User: My target is a DUF2922 domain-containing protein from Lacticaseibacillus, possibly just one domain of it, and my binder is a nanobody.

Target: MRSLSLTFKTAANKTKTLRLSAYSGDLTPDVAQKFMTALIDADQFYRDGVKQYATPVSARMIDTTSQDIWTADATA

Starting binder: QVQLQESGGGLVQSGGSLRLSCAASRNIIGAASVGWYRQAPGNQRELVASIAWYGSTNYVDSVKGRFTISRDIAENTVYLQMNSLNPEDTAVYYCKGSISLEYDSPEYWGKGTQVTVSS

Backbone model:
Amino acid sequence: MRSLSLTFKTAANKTKTLRLSAYSGDLTPDVAQKFMTALIDADQFYRDGVKQYATPVSARMIDTTSQDIWTADATA
Amino acid sequence: QVQLQESGGGLVQSGGSLRLSCAASRNIIGAASVGWYRQAPGNQRELVASIAWYGSTNYVDSVKGRFTISRDIAENTVYLQMNSLNPEDTAVYYCKGSISLEYDSPEYWGKGTQVTVSS
């Protein structure tokens, strides 16, 4: 399973992270940068008067794999 | 406040083409999943084509090969190129944008544009 972790600073200089799941396609730096730029430039996302997506910090792809090391018998 | 506005509808003869535009009032297209929907009289509104925030496109079977969804992030606009139109494509066409956020998933609808295909 792949997800994109986008980190911003708020206008109050606090760290804010948004995690997105992608079902297909390549998550390139260009895709991530365009997403972050849109959120910042839209200037629509405020909490208690503070702009939540003010400064881009990083984009990280997180690839999670799981391996079953034991499973109970599913037959009743 | 984000607003979506459709344009490019009109009357066209069967076999013709139209290009619909969906312009956003704010810079959101790079973060939005956008879909084109249509509603004919007496029917439910149905998805026609969509483009994900990461650029992947999807189409319903009835329009594959005839319709193309695309976007221009710099122009804040999503397009629907409609070719080989037939009377069954007659409907009001709406664009819908959505943005997935951690505690909110805002959705935006346009007001629609009429497409009429004469036989």

What is the site like?

Model: It centres on a hydrophobic patch, where target strand residues Leu18 and Leu20 join helix residues Val31, Phe35 and Leu39 and loop residues Leu27 and Phe45. The target's Ser24, Asp41 and Gln44 offer polar contacts. All structures and binding effects here are predictions, so experiments might show something different. Numbering is sequential along each chain and follows no antibody scheme.

User: The starting binder is our baseline. My colleague thinks A31G, S100N and E102D together would weaken its predicted binding. Is that true?

Model: Binder Ala31 rests on target Phe35 and Leu39, while Ser100 and Glu102 in CDR3 only graze the strand around target Leu18. The predictions agree with your colleague, so the baseline stays. Binder Asn100 and Asp102 engage that strand more closely, but Gly31 hardly reaches the helix. Losing the methyl group may outweigh those gains, though no mutation is isolated.

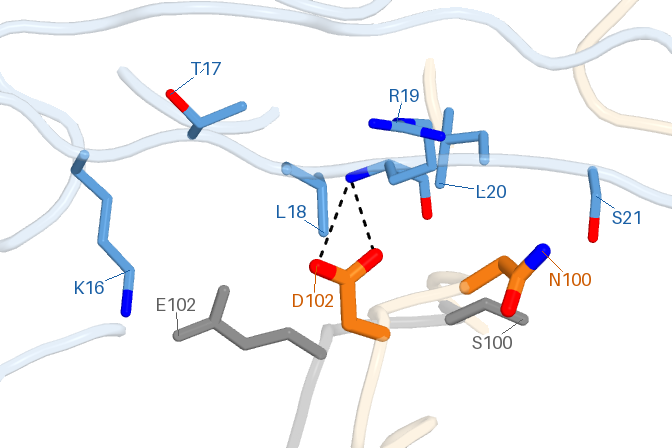
E102D and S100N beside target Leu18, Arg19 and Leu20, with old side chains gray, new ones orange and target residues blue. The close-ups each come from a single predicted structure, whose polar contacts are dashed; some don't hold up in repeat predictions, and the text doesn't count them.

User: What happens to affinity with W53F?

Model: Trp53 in CDR2 lies against target Leu4, Leu20, Leu27, Val31 and Phe35. Predicted affinity holds steady, and the baseline is unchanged. Phenylalanine gives up only Leu4, so the smaller ring seems to cover what matters.

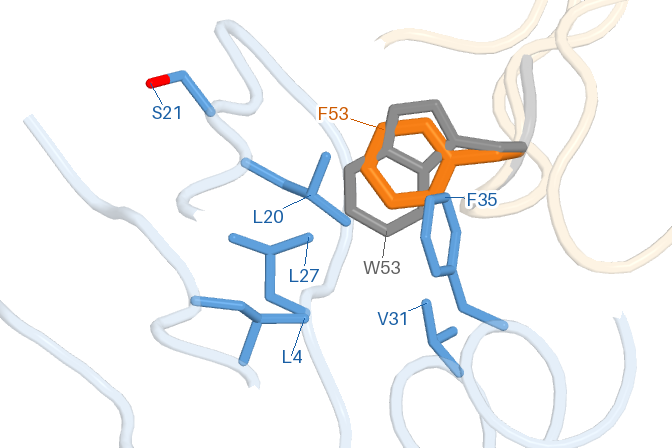
W53F among target Leu4, Leu20, Leu27, Val31 and Phe35.

User: How does W53F look combined with Y103E and S105Y?

Model: Binder Trp53 occupies that hydrophobic patch, while Tyr103 and Ser105 in CDR3 have no lasting contacts. It looks promising: predicted binding improves, and this becomes the baseline. Binder Phe53 sits as in the previous step, and its neighbour Tyr54 gains target Val31. Since W53F alone is neutral, the CDR3 mutations probably contribute, but neither steadily touches the target here, so the contacts do not explain how.

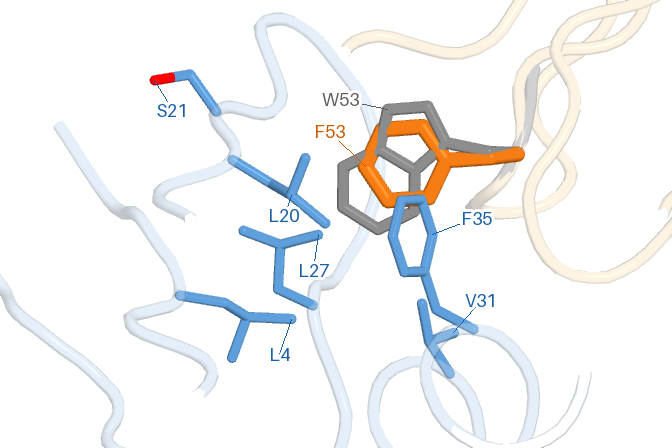
W53F with target Leu20, Leu27, Val31 and Phe35.

User: Would you expect I28L, I99F and P106E to help?

Model: All the old contacts are light: binder Ile28 with target Ala38 and Ala42, Ile99 with target Phe35, Leu39 and Phe45, and Pro106 with target Phe45. No, this is predicted to hinder engagement greatly and is dropped. Binder Phe99 and Glu106 both press on target Phe45, while binder Gln1 and Arg26 lose target Gln44. The added bulk may shift the binder.

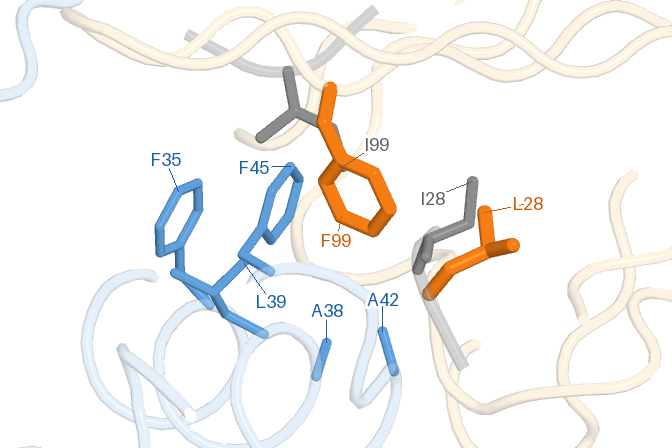
I99F and I28L near target Ala38, Leu39, Ala42 and Phe45.

User: Rank the variant with I28S, Y54V and S56T against the baseline.

Model: Binder Ile28 brushes the helix, Tyr54 lies on target Ala22, Gly25, Leu27 and Val31, and binder Ser56 hydrogen-bonds to target Ser24. The baseline is predicted to bind far more strongly and stays. The variant cannot be placed reliably, leaving no contacts to interpret.

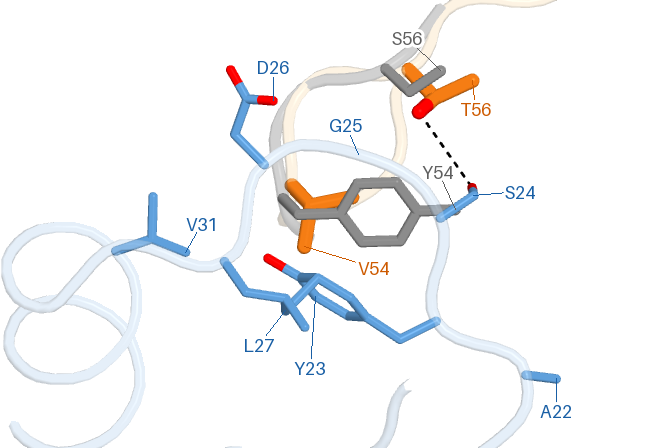
Y54V and S56T beside target Ala22, Ser24 and Gly25.

User: Suppose I introduce Y54D. What happens to binding?

Model: Binder Tyr54 covers the target loop around Gly25. Predicted binding stays put, so tyrosine remains. Aspartate hydrogen-bonds to the backbone of target Tyr23 and Gly25, and binder Ala52 and Phe53 also meet target Tyr23. These gains may just offset losing the ring and partly burying a charge.

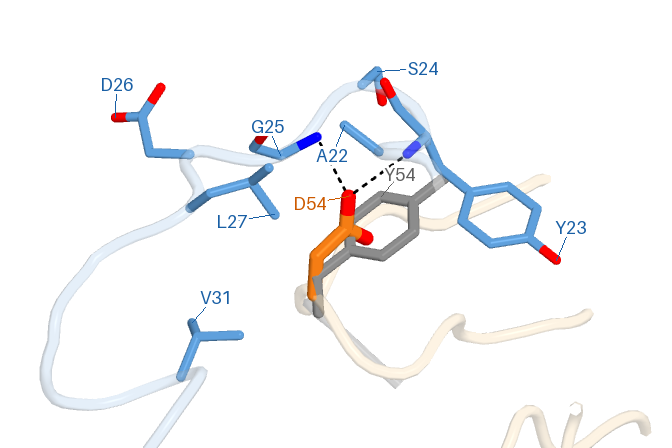
Y54D beside target Tyr23, Ser24 and Gly25.

User: My colleague expects poorer binding from R26V, I28M and Y54L. Do you agree?

Model: Binder Arg26 leans on target Ala42 and Gln44, while binder Ile28 skims the helix and Tyr54 covers the loop. Yes, predicted binding is much poorer, and the mutations are discarded. No dependable complex emerges to show which is responsible.

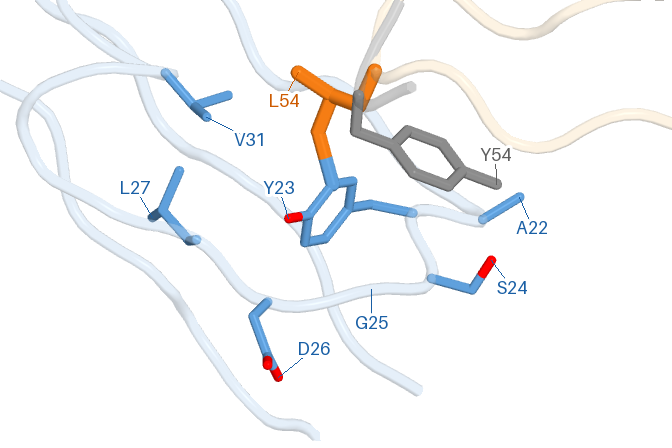
Y54L near target Ala22, Gly25, Leu27 and Val31.

User: What do I28M, L101Y and Y108H do to affinity?

Model: Binder Leu101 nestles among target Leu18, Leu39, Phe45 and Tyr53, whereas binder Ile28 and Tyr108 make only glancing contact. Computed affinity falls sharply, so the baseline stands. The variant's placement is uncertain, but tyrosine may be too large or polar for the leucine's pocket.

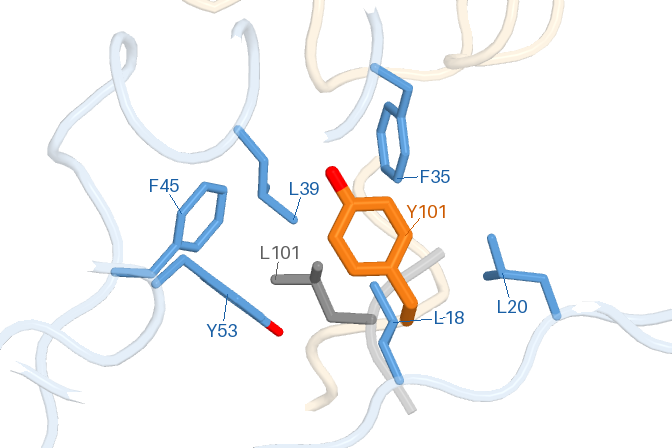
L101Y among target Leu18, Leu39, Phe45 and Tyr53.

User: How does a step with G30L, F53Y and Y108K look?

Model: Binder Gly30 sits close to target Lys34, Phe35 and Ala38, binder Phe53 fills the hydrophobic patch, and Tyr108 grazes target Phe45. Very poor: modelled binding deteriorates badly, and nothing is kept. With no trustworthy structure, I can only suggest that leucine crowds the helix or the new hydroxyl is buried without a partner.

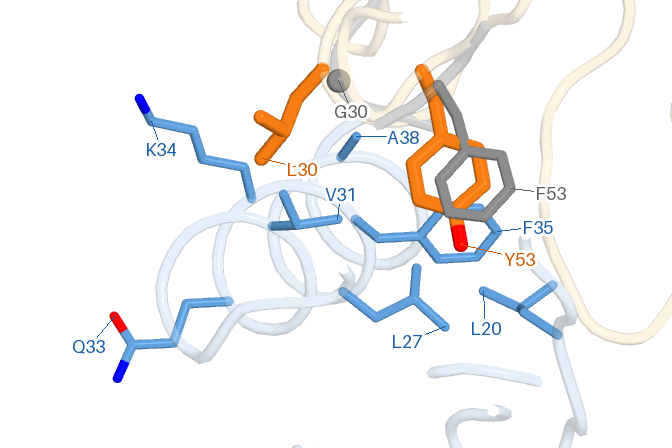
F53Y and G30L, overlaid on the baseline pose, near target Val31, Lys34 and Phe35.

User: Should R26Y, N27I and I28Y help engagement?

Model: In CDR1, Arg26 contacts target Ala42 and Gln44, Asn27 hydrogen-bonds to target Asp41, and Ile28 brushes the helix. No, they are expected to hinder it severely and are left out. The binding arrangement is unresolved, though isoleucine cannot supply asparagine's side-chain hydrogen bond, which may contribute.

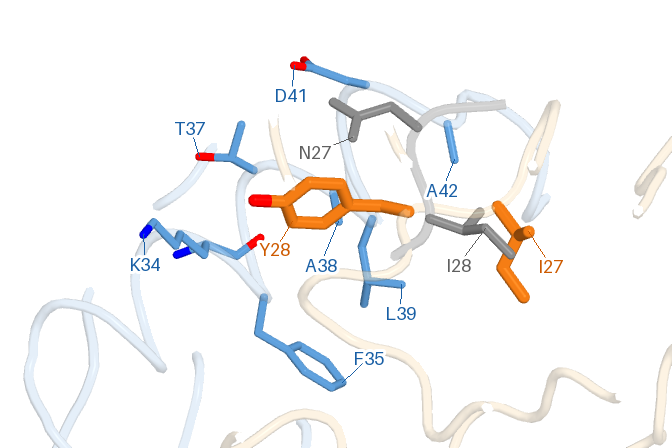
N27I and I28Y, overlaid on the baseline pose, near target Ala38, Asp41 and Ala42.

User: Which is predicted to bind more strongly, A52P or the baseline?

Model: Binder Ala52 has no persistent target contact. The baseline is far stronger in the predictions and remains. The variant finds no convincing placement. Proline restricts the backbone and removes its amide hydrogen, so it may distort CDR2 beside Phe53.

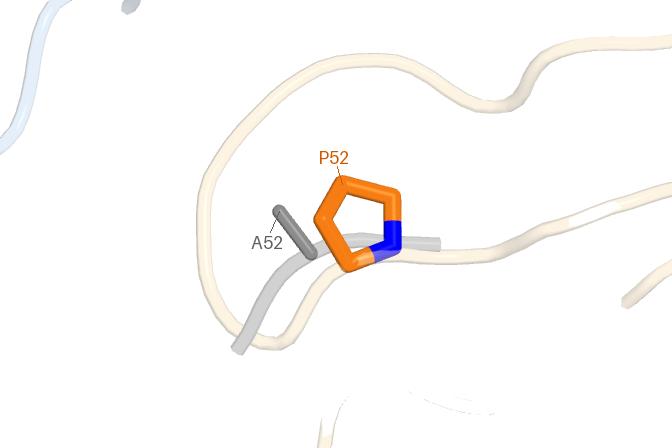
A52P in the binder, with no target residue close enough to draw.

User: If I28Y, I99M and L101F go in, what happens to binding?

Model: Binder Ile28 and Ile99 lightly touch the helix, and Leu101 fills the pocket by target Leu39 and Phe45. Predicted binding decreases steeply, so none carries forward. There is no reliable geometry to inspect, but phenylalanine, like tyrosine, may overfill that pocket.

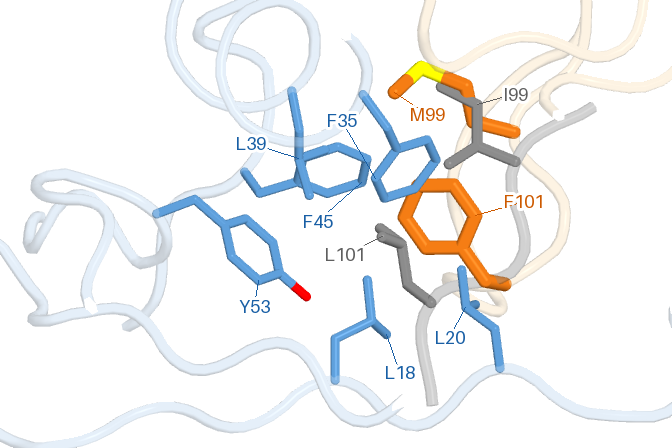
L101F and I99M near target Leu18, Phe35, Leu39 and Phe45.

User: Is my colleague right that G30L, F53L and Y108W would weaken predicted binding?

Model: Binder Gly30 borders the helix, Phe53 contacts target Leu20, Leu27, Val31 and Phe35, and binder Tyr108 skims target Phe45. Yes, predicted binding is far weaker, and the baseline holds. The complex is too uncertain to read; crowding at binder position 30 and losing the ring at 53 are both plausible causes.

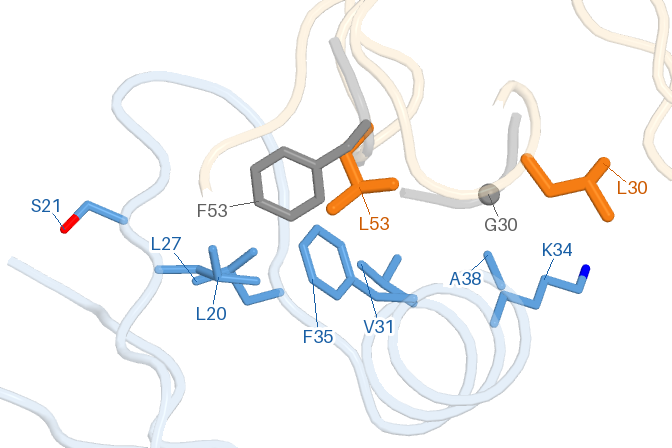
F53L and G30L, overlaid on the baseline pose, near target Leu20, Lys34 and Phe35.

User: What happens to affinity with Y54N?

Model: Binder Tyr54 rests on target Ala22, Gly25, Leu27 and Val31. Predicted affinity rises, and Y54N joins the baseline. Asparagine keeps touching target Val31 and hydrogen-bonds to the backbone of target Ser24 and Asp26. Its neutral amide probably satisfies the loop without the cost of burying aspartate's charge.

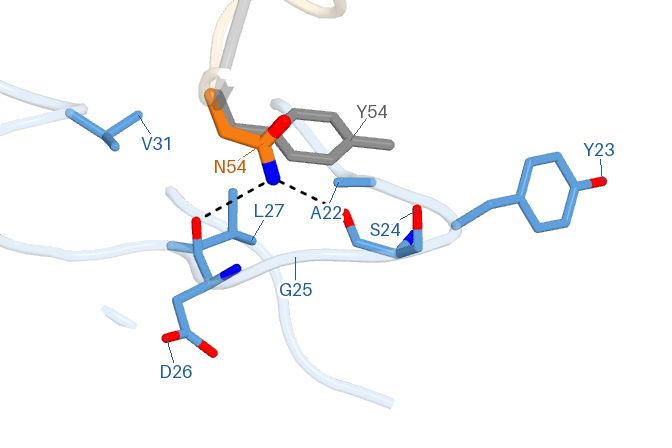
Y54N beside target Ser24, Asp26 and Val31.

User: How does P106L look for binding?

Model: Binder Pro106 only just reaches target Phe45. Unremarkable: computed binding is about the same, so proline stays. Leucine settles against target Gln44 and Phe45, but binder Gln1 and Arg26 lose that glutamine, suggesting an even trade.

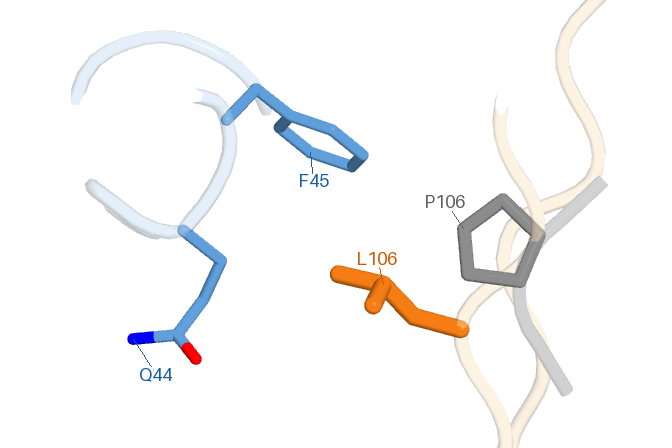
P106L beside target Gln44 and Phe45.

User: Would G30A, A31G and L101F help the binder engage?

Model: Binder Gly30 and Ala31 face the helix around target Phe35, and binder Leu101 occupies its hydrophobic pocket. No, modelled engagement suffers greatly, and the set is dropped. No clear pose emerges. A31G and L101F both appear in earlier unfavorable steps, but neither is tested alone.

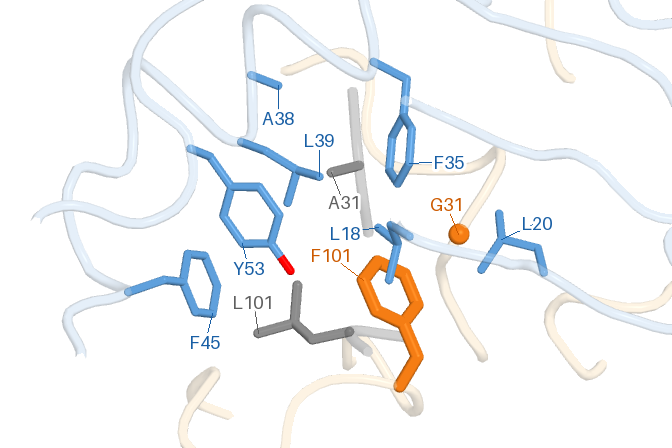
L101F and A31G near target Phe35, Leu39 and Phe45.

User: How does N54I rank against the baseline?

Model: Binder Asn54 bonds to the backbone of target Ser24 and Asp26. The baseline is predicted to bind much more strongly, so asparagine stays. Isoleucine lies along the target loop from Tyr23 to Leu27 without those bonds, while binder Ser56 loses target Ser24 and binder Phe53 loses target Leu27. A branched hydrocarbon probably covers polar backbone groups and displaces its neighbours.

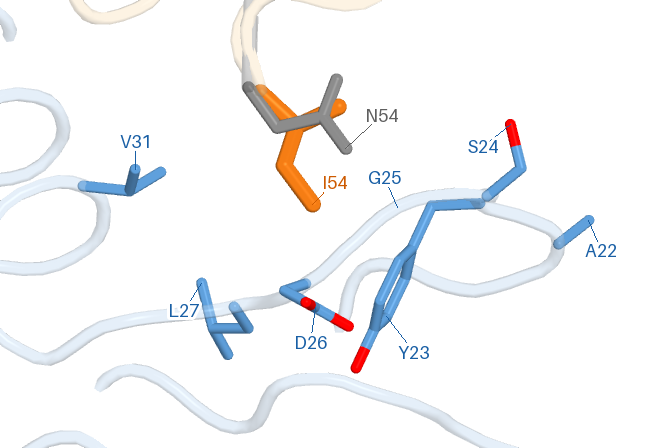
N54I beside target Tyr23, Ser24, Gly25, Asp26 and Leu27.

User: Say I introduce N27L. What happens to binding?

Model: Binder Asn27 hydrogen-bonds to target Asp41. Predicted binding decreases greatly, and the mutation is rejected. The variant has no well-defined position, but leucine is similar in size to asparagine, so the missing hydrogen-bond donor is a likely cause.

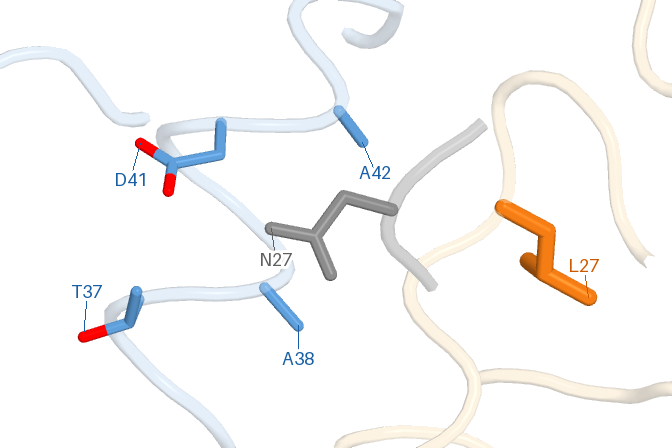
N27L, overlaid on the baseline pose, near target Thr37, Ala38 and Asp41.

User: My colleague suspects the variant with A31S, L101M and E102D has poorer predicted binding. What is your view?

Model: Binder Ala31 and Leu101 both contact target Leu39, and binder Glu102 now forms a salt bridge with target Lys16. Your colleague is right according to the predictions, by a wide margin, so the baseline stays. Without a credible complex the cause is open: serine adds polarity, methionine adds flexibility, and aspartate shortens the reach to the lysine.

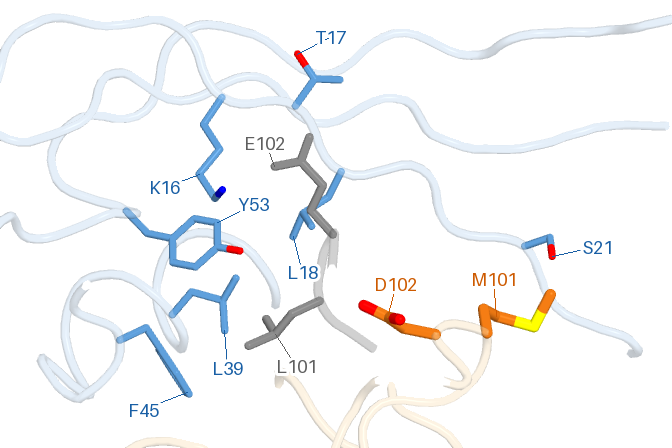
L101M and E102D, overlaid on the baseline pose, near target Lys16, Leu18 and Phe45.

User: Which design comes out best, and what does this target want from a binder?

Model: The best carries W53F, Y54N, Y103E and S105Y. It is predicted to bind better than the start, with moderate confidence in its interface.

Final binder: QVQLQESGGGLVQSGGSLRLSCAASRNIIGAASVGWYRQAPGNQRELVASIAFNGSTNYVDSVKGRFTISRDIAENTVYLQMNSLNPEDTAVYYCKGSISLEEDYPEYWGKGTQVTVSS

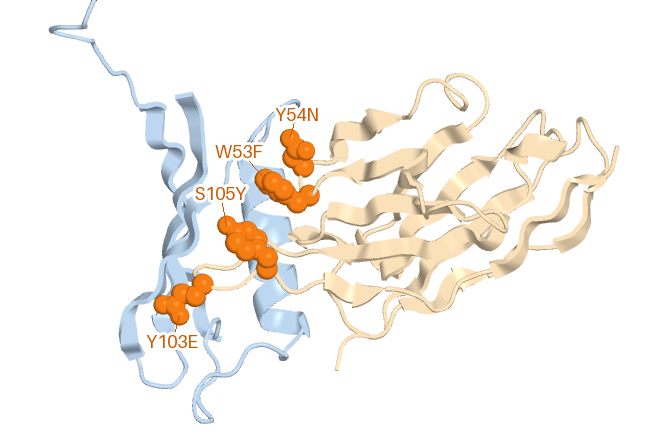
The final complex, with the target pale blue, the binder pale orange and side chains that differ from the start as orange spheres.

The predictions favor hydrophobic anchors in CDR2 and CDR3: phenylalanine or tryptophan at binder position 53, against target Leu20, Leu27, Val31 and Phe35, and leucine at 101, among target Leu18, Leu39, Phe45 and Tyr53. The binder's small Gly30 and Ala31 appear to suit the helix, although the evidence for positions 30, 31 and 101 comes from combined mutations.

Around that core, they favor matched polar groups, most clearly binder Asn27 for target Asp41 and binder Asn54 for the backbone of target Ser24 and Asp26. In the final model, binder Ser56 also bonds to target Ser24, and binder Glu102 and Glu103 form salt bridges with target Lys16 and Arg47, respectively.

They disfavor aliphatic side chains at binder positions 27 and 54, proline at 52 and, less certainly, aromatic rings at 101. Every combination that replaces binder Ile28 also fares badly, despite its light contacts. Extra packing brings no predicted gain in the steps where existing hydrogen bonds are lost.